# Side-chain variants of a minibinder against a minor capsid protein

The target was a minor capsid protein, or possibly one domain of it. Its site combined a largely nonpolar helical face, neighbouring strands and several loops.

Target sequence: MAIPVDVTARARAALSMLRDDRADVVRFDSDAGEDMPVYTGLPCHLSRTSLPPQSGMDTAAVSTVRYTLYLAPETELRQGDAVTVTHRGQTIRGAAGPPLRGALSLAVTLESVVVS

Starting sequence of the 65-residue helical binder: SKEEMVEKAMKRVREVDPDISSDGTPTDQVSEIVKKFDAGEASPGFTKEFIKILAEATFEELAEQ

The two are predicted to dock like this:
């Protein structure tokens, strides 16, 4: 049984209400030979998750933190884009991982994250 | 409020799947479920119920305003 289009649109609207963070996105333009802005103030939700040492790797001295960025599903984010998010007074900067696009959202893990 | 909307949504989600993670904020939990749904890691039955729960949450939020 297919989900009605209006129900999906309402679910997307609910998720858009939860995107309270803003991202600036920059992409290297090989024609210009420089980084060019792609998005400014892009609505997003930045999630920070501490990864437990359950994979058999020795991480007892350092907890691994994963930053996942959630965006509207139509967002044209590419792997490698430089992303800057201001979250709770902190600046989180990283490179976009491979985008996982779906009907309700686009998700990327941020790589090489620097917090300032 | 948005926080109440998300908390009510997650309560209903856990009635459908009580093994859902409690890591992070309620918004983090909702977002992770959406990611699993989009990755095809959720059952079709759960997907339908989750989308309905989110759609109803938006409706309830409007009614509170």
């Amino acid at each position: 049984m297919a989900i009605p289009v209006d129900v999906t649109a309402r679910a997307r609207a609910a998720l858009s209400m939860l995107r309270d963070d803003r991202a600036d996105v920059v992409r290297f333009d090989s024609d210009a030979g420089e980084d060019m802005p792609v998005y400014t103030g892009l609505p997003c939700h930045l999630s920070r998750t501490s990864l437990p040492p359950q994979s058999g790797m020795d991480t007892a001295a350092v907890s691994t933190v994963r930053y996942t960025l959630y965006l509207a599903p139509e967002t044209e984010l590419r792997q490698g884009d430089a992303v800057t998010v201001t979250h709770r007074g902190q600046t989180i900067r990283g490179a976009a991982g491979p985008p996982l696009r779906g009907a309700l959202s686009l998700a990327v893990t941020l790589e090489s994250v620097v917090v300032s | 409020s948005k926080e109440e909307m998300v908390e009510k949504a997650m309560k209903r989600v856990r009635e459908v799947d009580p093994d859902i993670s409690s890591d992070g904020t309620p918004t983090d939990q909702v977002s992770e479920i959406v990611k699993k749904f989009d990755a095809g890691e959720a059952s079709p039955g759960f997907t339908k119920e989750f989308i309905k729960i989110l759609a109803e949450a938006t409706f309830e939020e409007l009614a509170e305003q």

All structures and outcomes described here were computed, and none was measured. Each candidate carried one swap made on the best design so far.

## Contacts along binder helices 2 and 3

Versus the starting design, I51→N was predicted to bind worse. In helix 3, I51 had rested against target I3 and V7, and the asparagine variant could not be placed reliably. A polar amide probably suited this nonpolar patch poorly.

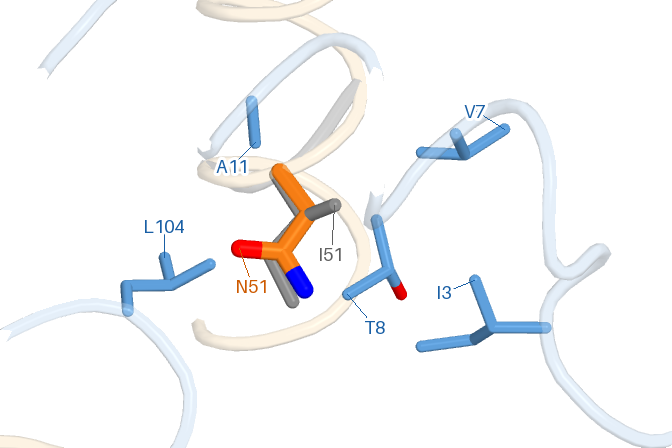
I51→N near target I3, V7 and A11, with the old side chain gray, the new one orange and target residues blue. Dashes in these pictures mark polar contacts in a single prediction; the text goes by what most predictions agree on, which may be fewer bonds.

The candidate T27→W was a large predicted regression. In helix 2, T27 had touched target L18 and H45. No dependable binding arrangement emerged with tryptophan, whose large ring may not have fitted there.

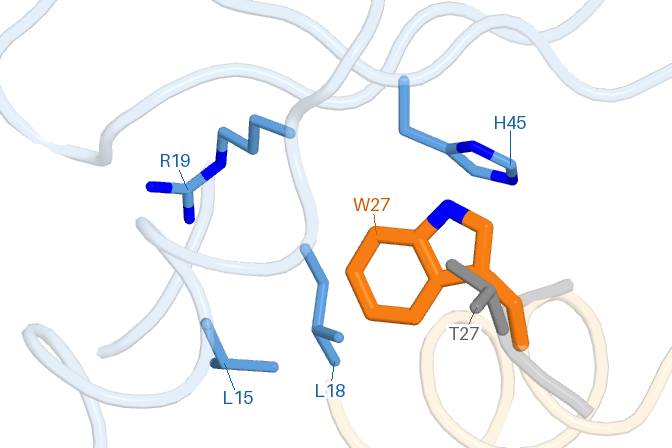
T27→W beside target L18 and H45.

Predicted binding with F37→W, in helix 2, held about level. Tryptophan kept the contact with target L104 and added A103, but binder D38 lost its hydrogen bonds to target S105, and binder L54 left target A11. These changes may have offset one another, and F37 was retained.

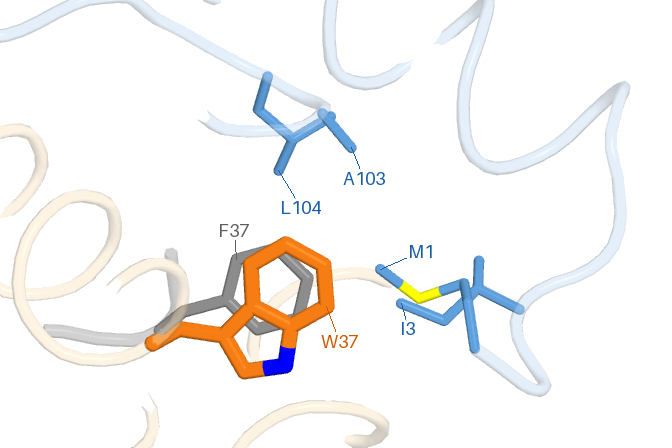
F37→W beside target A103 and L104.

Relative to the starting design, T27→Q was expected to bind worse. Its placement was too uncertain to show what became of the contacts with target L18 and H45. Glutamine and tryptophan both reach farther than threonine, which suggested limited room at this position.

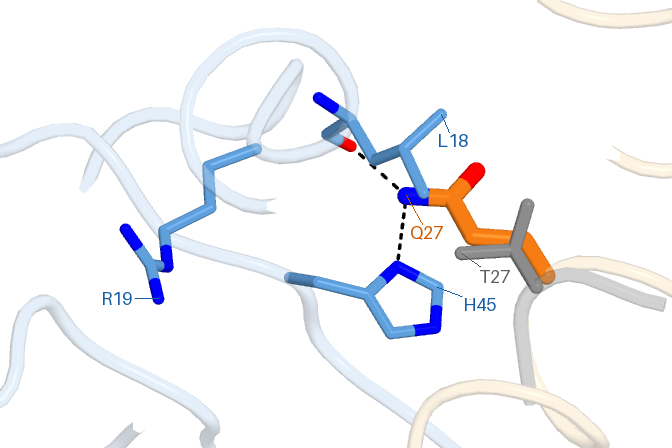
T27→Q near target L18, R19 and H45.

The swap V34→I marked a large step backward in modelled binding. V34, in helix 2, had lain against target L15 and L104, and the variant yielded no trustworthy complex. Isoleucine adds only one carbon, so the fit around valine was probably already tight.

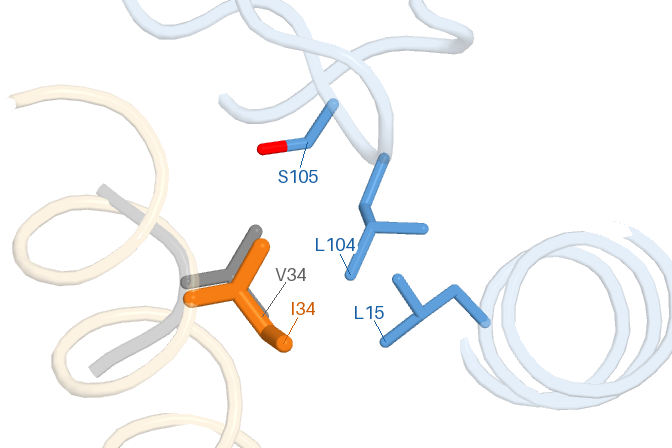
V34→I with target L15, L104 and S105.

Computed binding improved with S31→F, which was carried forward. Serine at this helix 2 position had touched only target Y70, whereas phenylalanine also reached L15, L18, R19 and H45. The ring appeared to fill a hollow between the target's helix and strands, burying surface that serine could not cover.

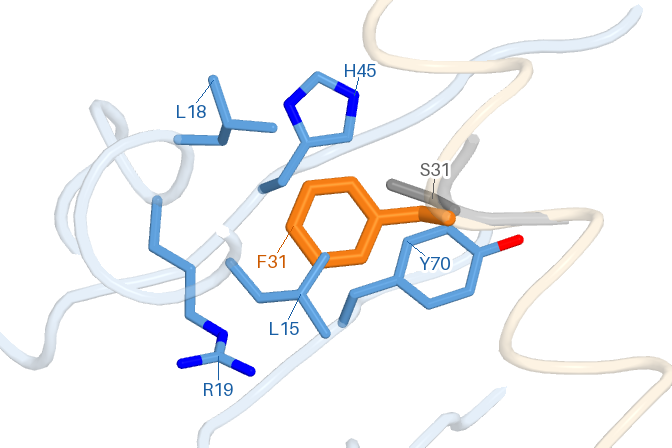
S31→F among target L15, L18, R19, H45 and Y70.

Versus the best design so far, E61→Y was predicted to bind better, and it too was kept. Both side chains contacted target M17 from helix 3, but an aromatic ring is plausibly a better partner for methionine than a charged glutamate. Binder L54 and T58 also gained contacts with target A14 and M17, respectively, while binder M5 lost target L18.

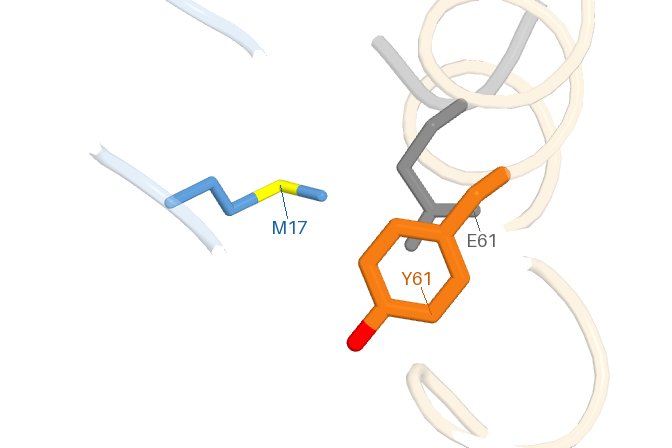
E61→Y beside target M17.

## The target's central hollow and its borders

The candidate F31→Y brought essentially no predicted change and was not adopted. Tyrosine hydrogen-bonded to the backbone of target L15 and still touched L15, H45 and Y70, but no longer L18 or R19. Binder D23 gained a hydrogen bond to the backbone of target S50, while binder E32 lost its bond to target Y70. The exchange appeared roughly even.

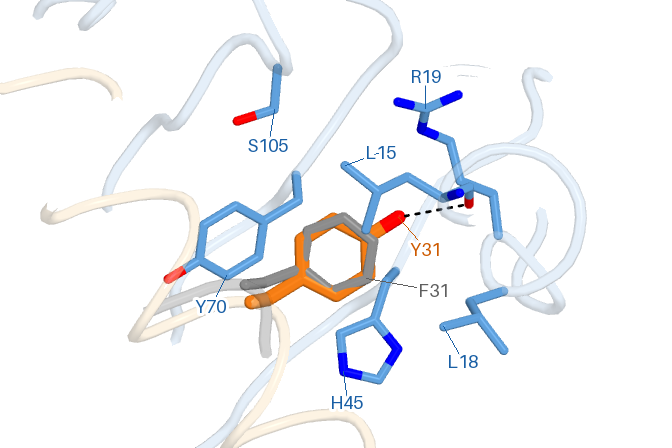
F31→Y among target L15, L18, R19, H45 and Y70.

Modelled binding worsened sharply with D38→K. From helix 2, aspartate had touched target G102 and hydrogen-bonded to the backbone of A103. Lysine met target L100 instead, and the binder shifted, losing contacts from its D28, F31 and K35 to target S47, R19 and Y70, respectively. A short hydrogen-bond acceptor probably anchored this loop in a way that a long cationic side chain could not.

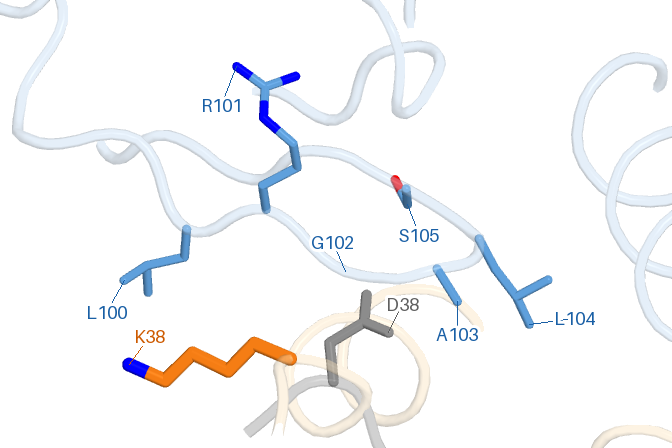
D38→K at the target loop spanning L100 to S105.

Compared with the best design so far, K48→E was expected to bind about equally well and was set aside. Lysine, in helix 3, had only grazed target M1 and I3. Glutamate grazed M1 alone, which binder P44 now also contacted. The position seemed too peripheral for its charge to matter.

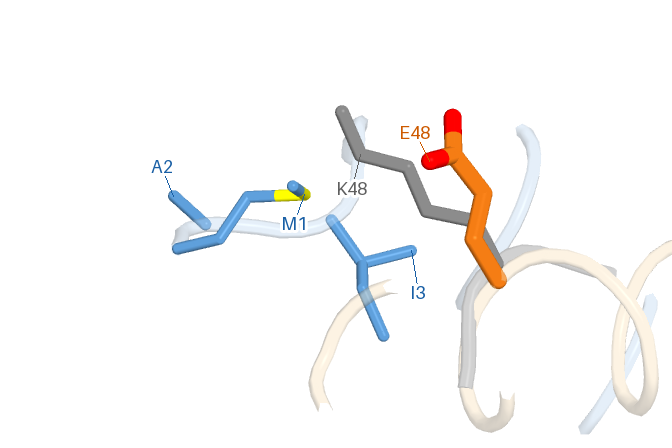
K48→E near target M1, A2 and I3.

The swap F31→E was a large regression in computed binding. Glutamate formed a salt bridge with target R19 and still touched Y70, but gave up L15, L18 and H45. Binder K35 also lost target Y70 and A107. The ion pair apparently could not repay the cost of replacing a ring with a charge in a largely nonpolar hollow.

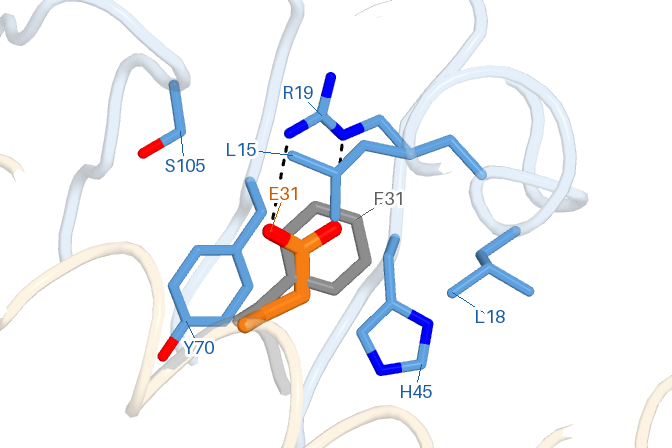
F31→E among target L15, L18, R19, H45 and Y70.

Predicted binding weakened with F31→L. Leucine retained target H45 and Y70 but did not reach L15, L18 or R19. Nonpolar character alone thus seemed insufficient, and spanning the hollow probably required the breadth of an aromatic ring.

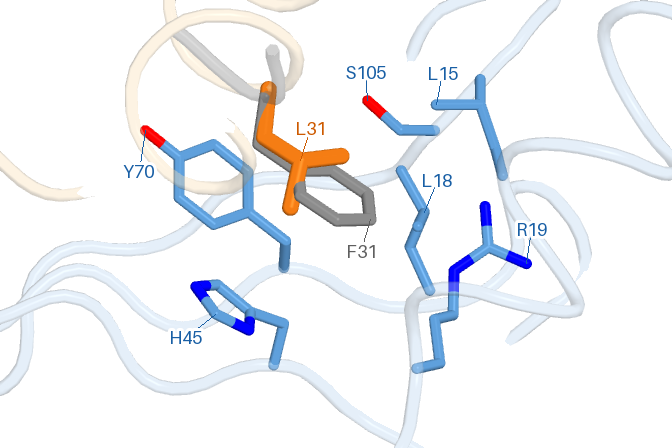
F31→L among target L15, L18, R19, H45 and Y70.

Versus the best design so far, D28→A was modelled to bind worse. Aspartate, in helix 2, had hydrogen-bonded to target H45 and rested against S47. Alanine only brushed those residues and Y70, and binder K35 lost its contact with target Y70. Removing the polar link to the strand was the likely cost.

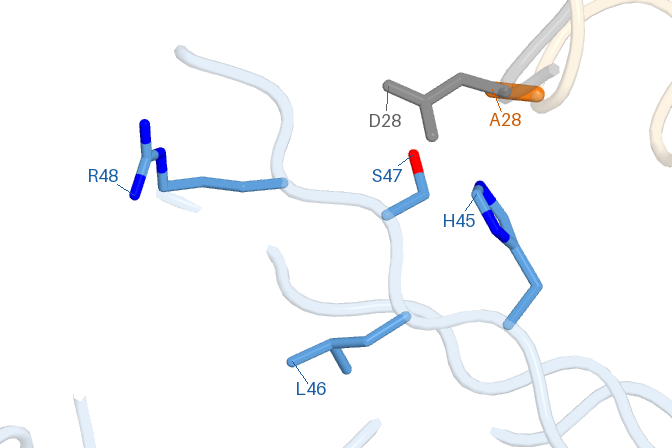
D28→A alongside target H45, L46, S47 and R48.

## The target helix around R10

The candidate F59→D left predicted binding about where it was and was not kept. F59, in helix 3, had made no consistent target contact, whereas aspartate formed a salt bridge with target R10. Exposed ion pairs compete with water, which may explain why this one added little.

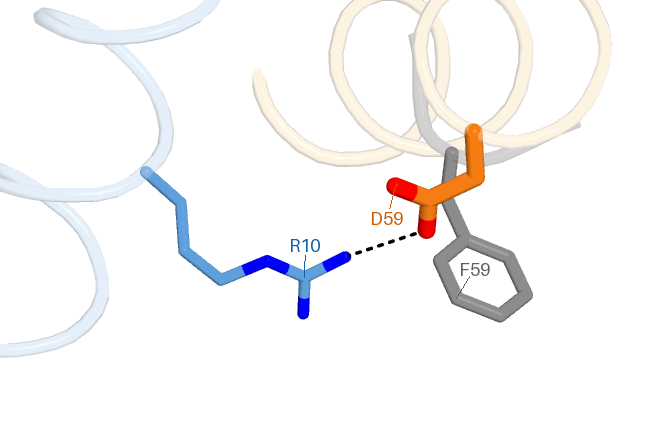
F59→D near target R10.

Computed binding strengthened with A55→L, which was carried forward. Both residues contacted target R10 from helix 3, although leucine may have covered more of the arginine's aliphatic stem. Binder D23, F37 and K48 gained contacts with target T49, I3 and M1, respectively, while binder I51 lost target V7, so the benefit may not have been wholly local.

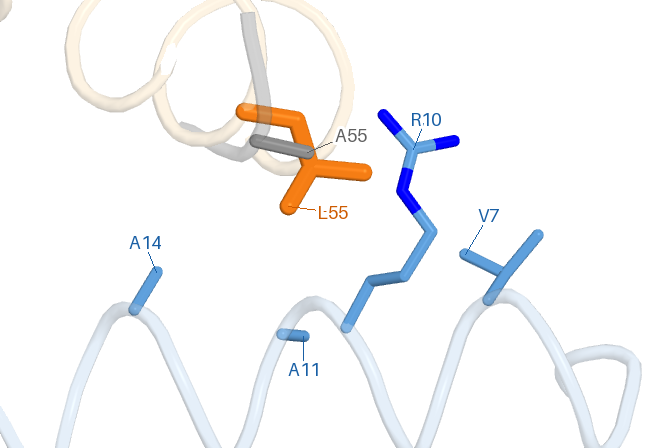
A55→L facing target V7, R10, A11 and A14.

## Strand contacts and the nonpolar face

Against the best design so far, E32→R was predicted to bind about as well and was not adopted. Glutamate, in helix 2, had hydrogen-bonded to target Y70, which arginine scarcely reached. Binder D38 gained target L104, while binder D23 and K48 lost target T49 and M1. The hydrogen bond seemed dispensable.

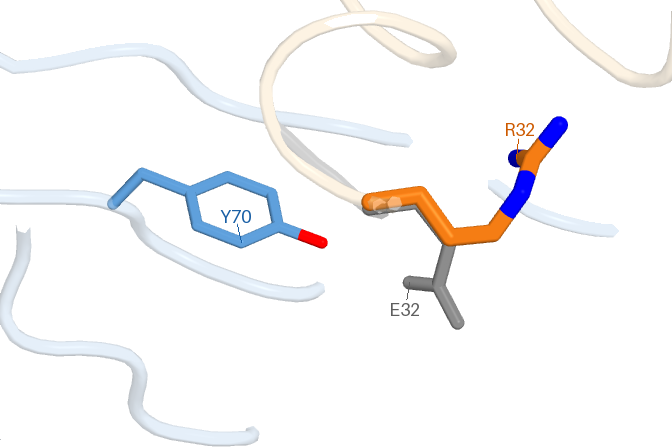
E32→R beside target Y70.

The swap D28→S made no appreciable difference to modelled binding, so D28 stayed. Aspartate had bonded to target H45 and touched S47. Serine hydrogen-bonded to both, with a further backbone-mediated bond to H45, while binder K48 lost target M1. Taken with the alanine result, this suggested that hydrogen bonding mattered more here than negative charge.

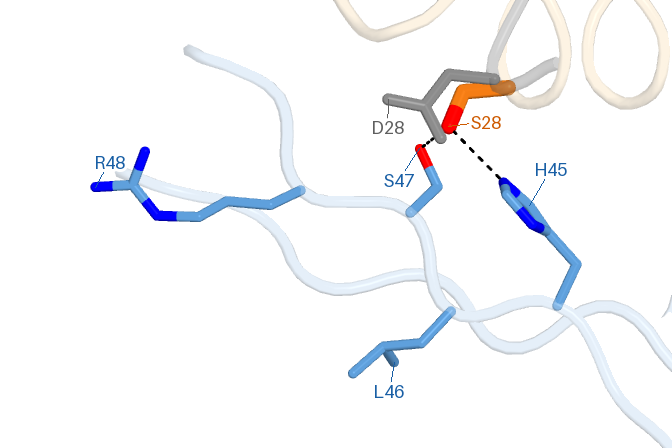
D28→S alongside target H45, L46, S47 and R48.

Predicted binding fell steeply with L54→K. Leucine, in helix 3, had covered target A14 and L15, whereas lysine found no lasting partner. Among other rearrangements, binder D38 lost its hydrogen bond to target S105 and binder I51 left target A11. New contacts from binder T27 and D38 did not compensate, probably because a charge was poorly tolerated against this nonpolar face.

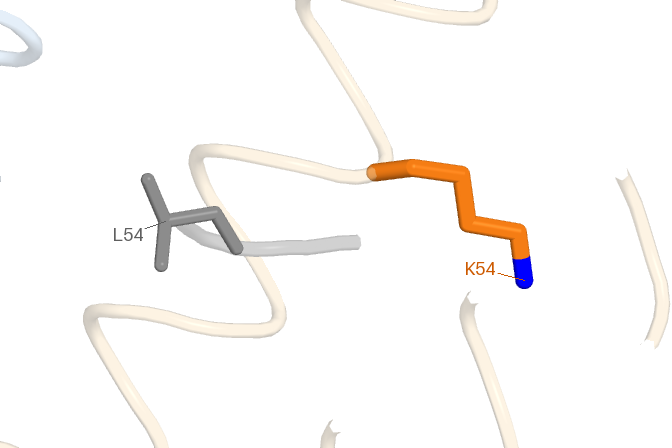
L54→K with the old binder laid onto the new pose and no target residue close enough to be drawn.

Versus the best design so far, F37→I was expected to bind better and was kept. In this background phenylalanine had contacted target I3, while isoleucine only skimmed target L104. Binder D38 gained contact with target L104, and binder K35, K48 and I51 lost target L100, M1 and A11, respectively. These contacts did not readily explain the gain.

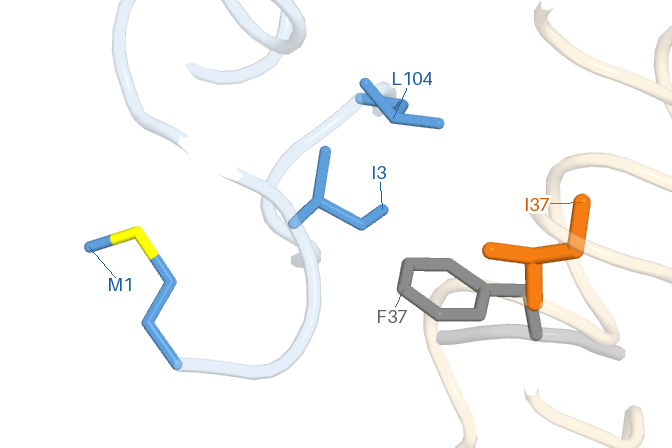
F37→I near target M1, I3 and L104.

## The assembled interface

The best design overall carried S31→F + F37→I + A55→L + E61→Y. It was predicted to bind far better than the start, and its interface was modelled with confidence.

Final sequence: SKEEMVEKAMKRVREVDPDISSDGTPTDQVFEIVKKIDAGEASPGFTKEFIKILLEATFEYLAEQ

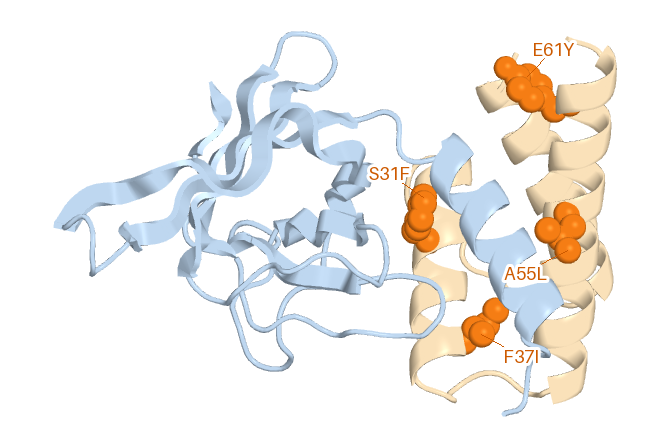
The whole final complex, with the target pale blue, the binder pale orange and side chains that differ from the start as orange spheres.

The predictions favored a nonpolar centre bordered by short hydrogen-bonding side chains. Binder position 31 called for an aromatic ring, phenylalanine or tyrosine, spanning target L15, H45 and Y70. Binder V34, I51 and L54 supplied the surrounding nonpolar surface, extended by leucine at 55 against target R10 and tyrosine at 61 against target M17. Isoleucine was preferred at 37, for unclear reasons. At the borders, the models favored aspartate at binder position 38 for the target's G102–S105 loop, and aspartate or serine at 28 for target H45 and S47.

The predictions argued against the larger side chains tried at binder positions 27 and 34, charges at 31 and 54, a polar amide at 51, lysine at 38 and loss of hydrogen bonding at 28. Changing the charge at the peripheral positions 32, 48 and 59 offered no predicted advantage, even when a salt bridge formed.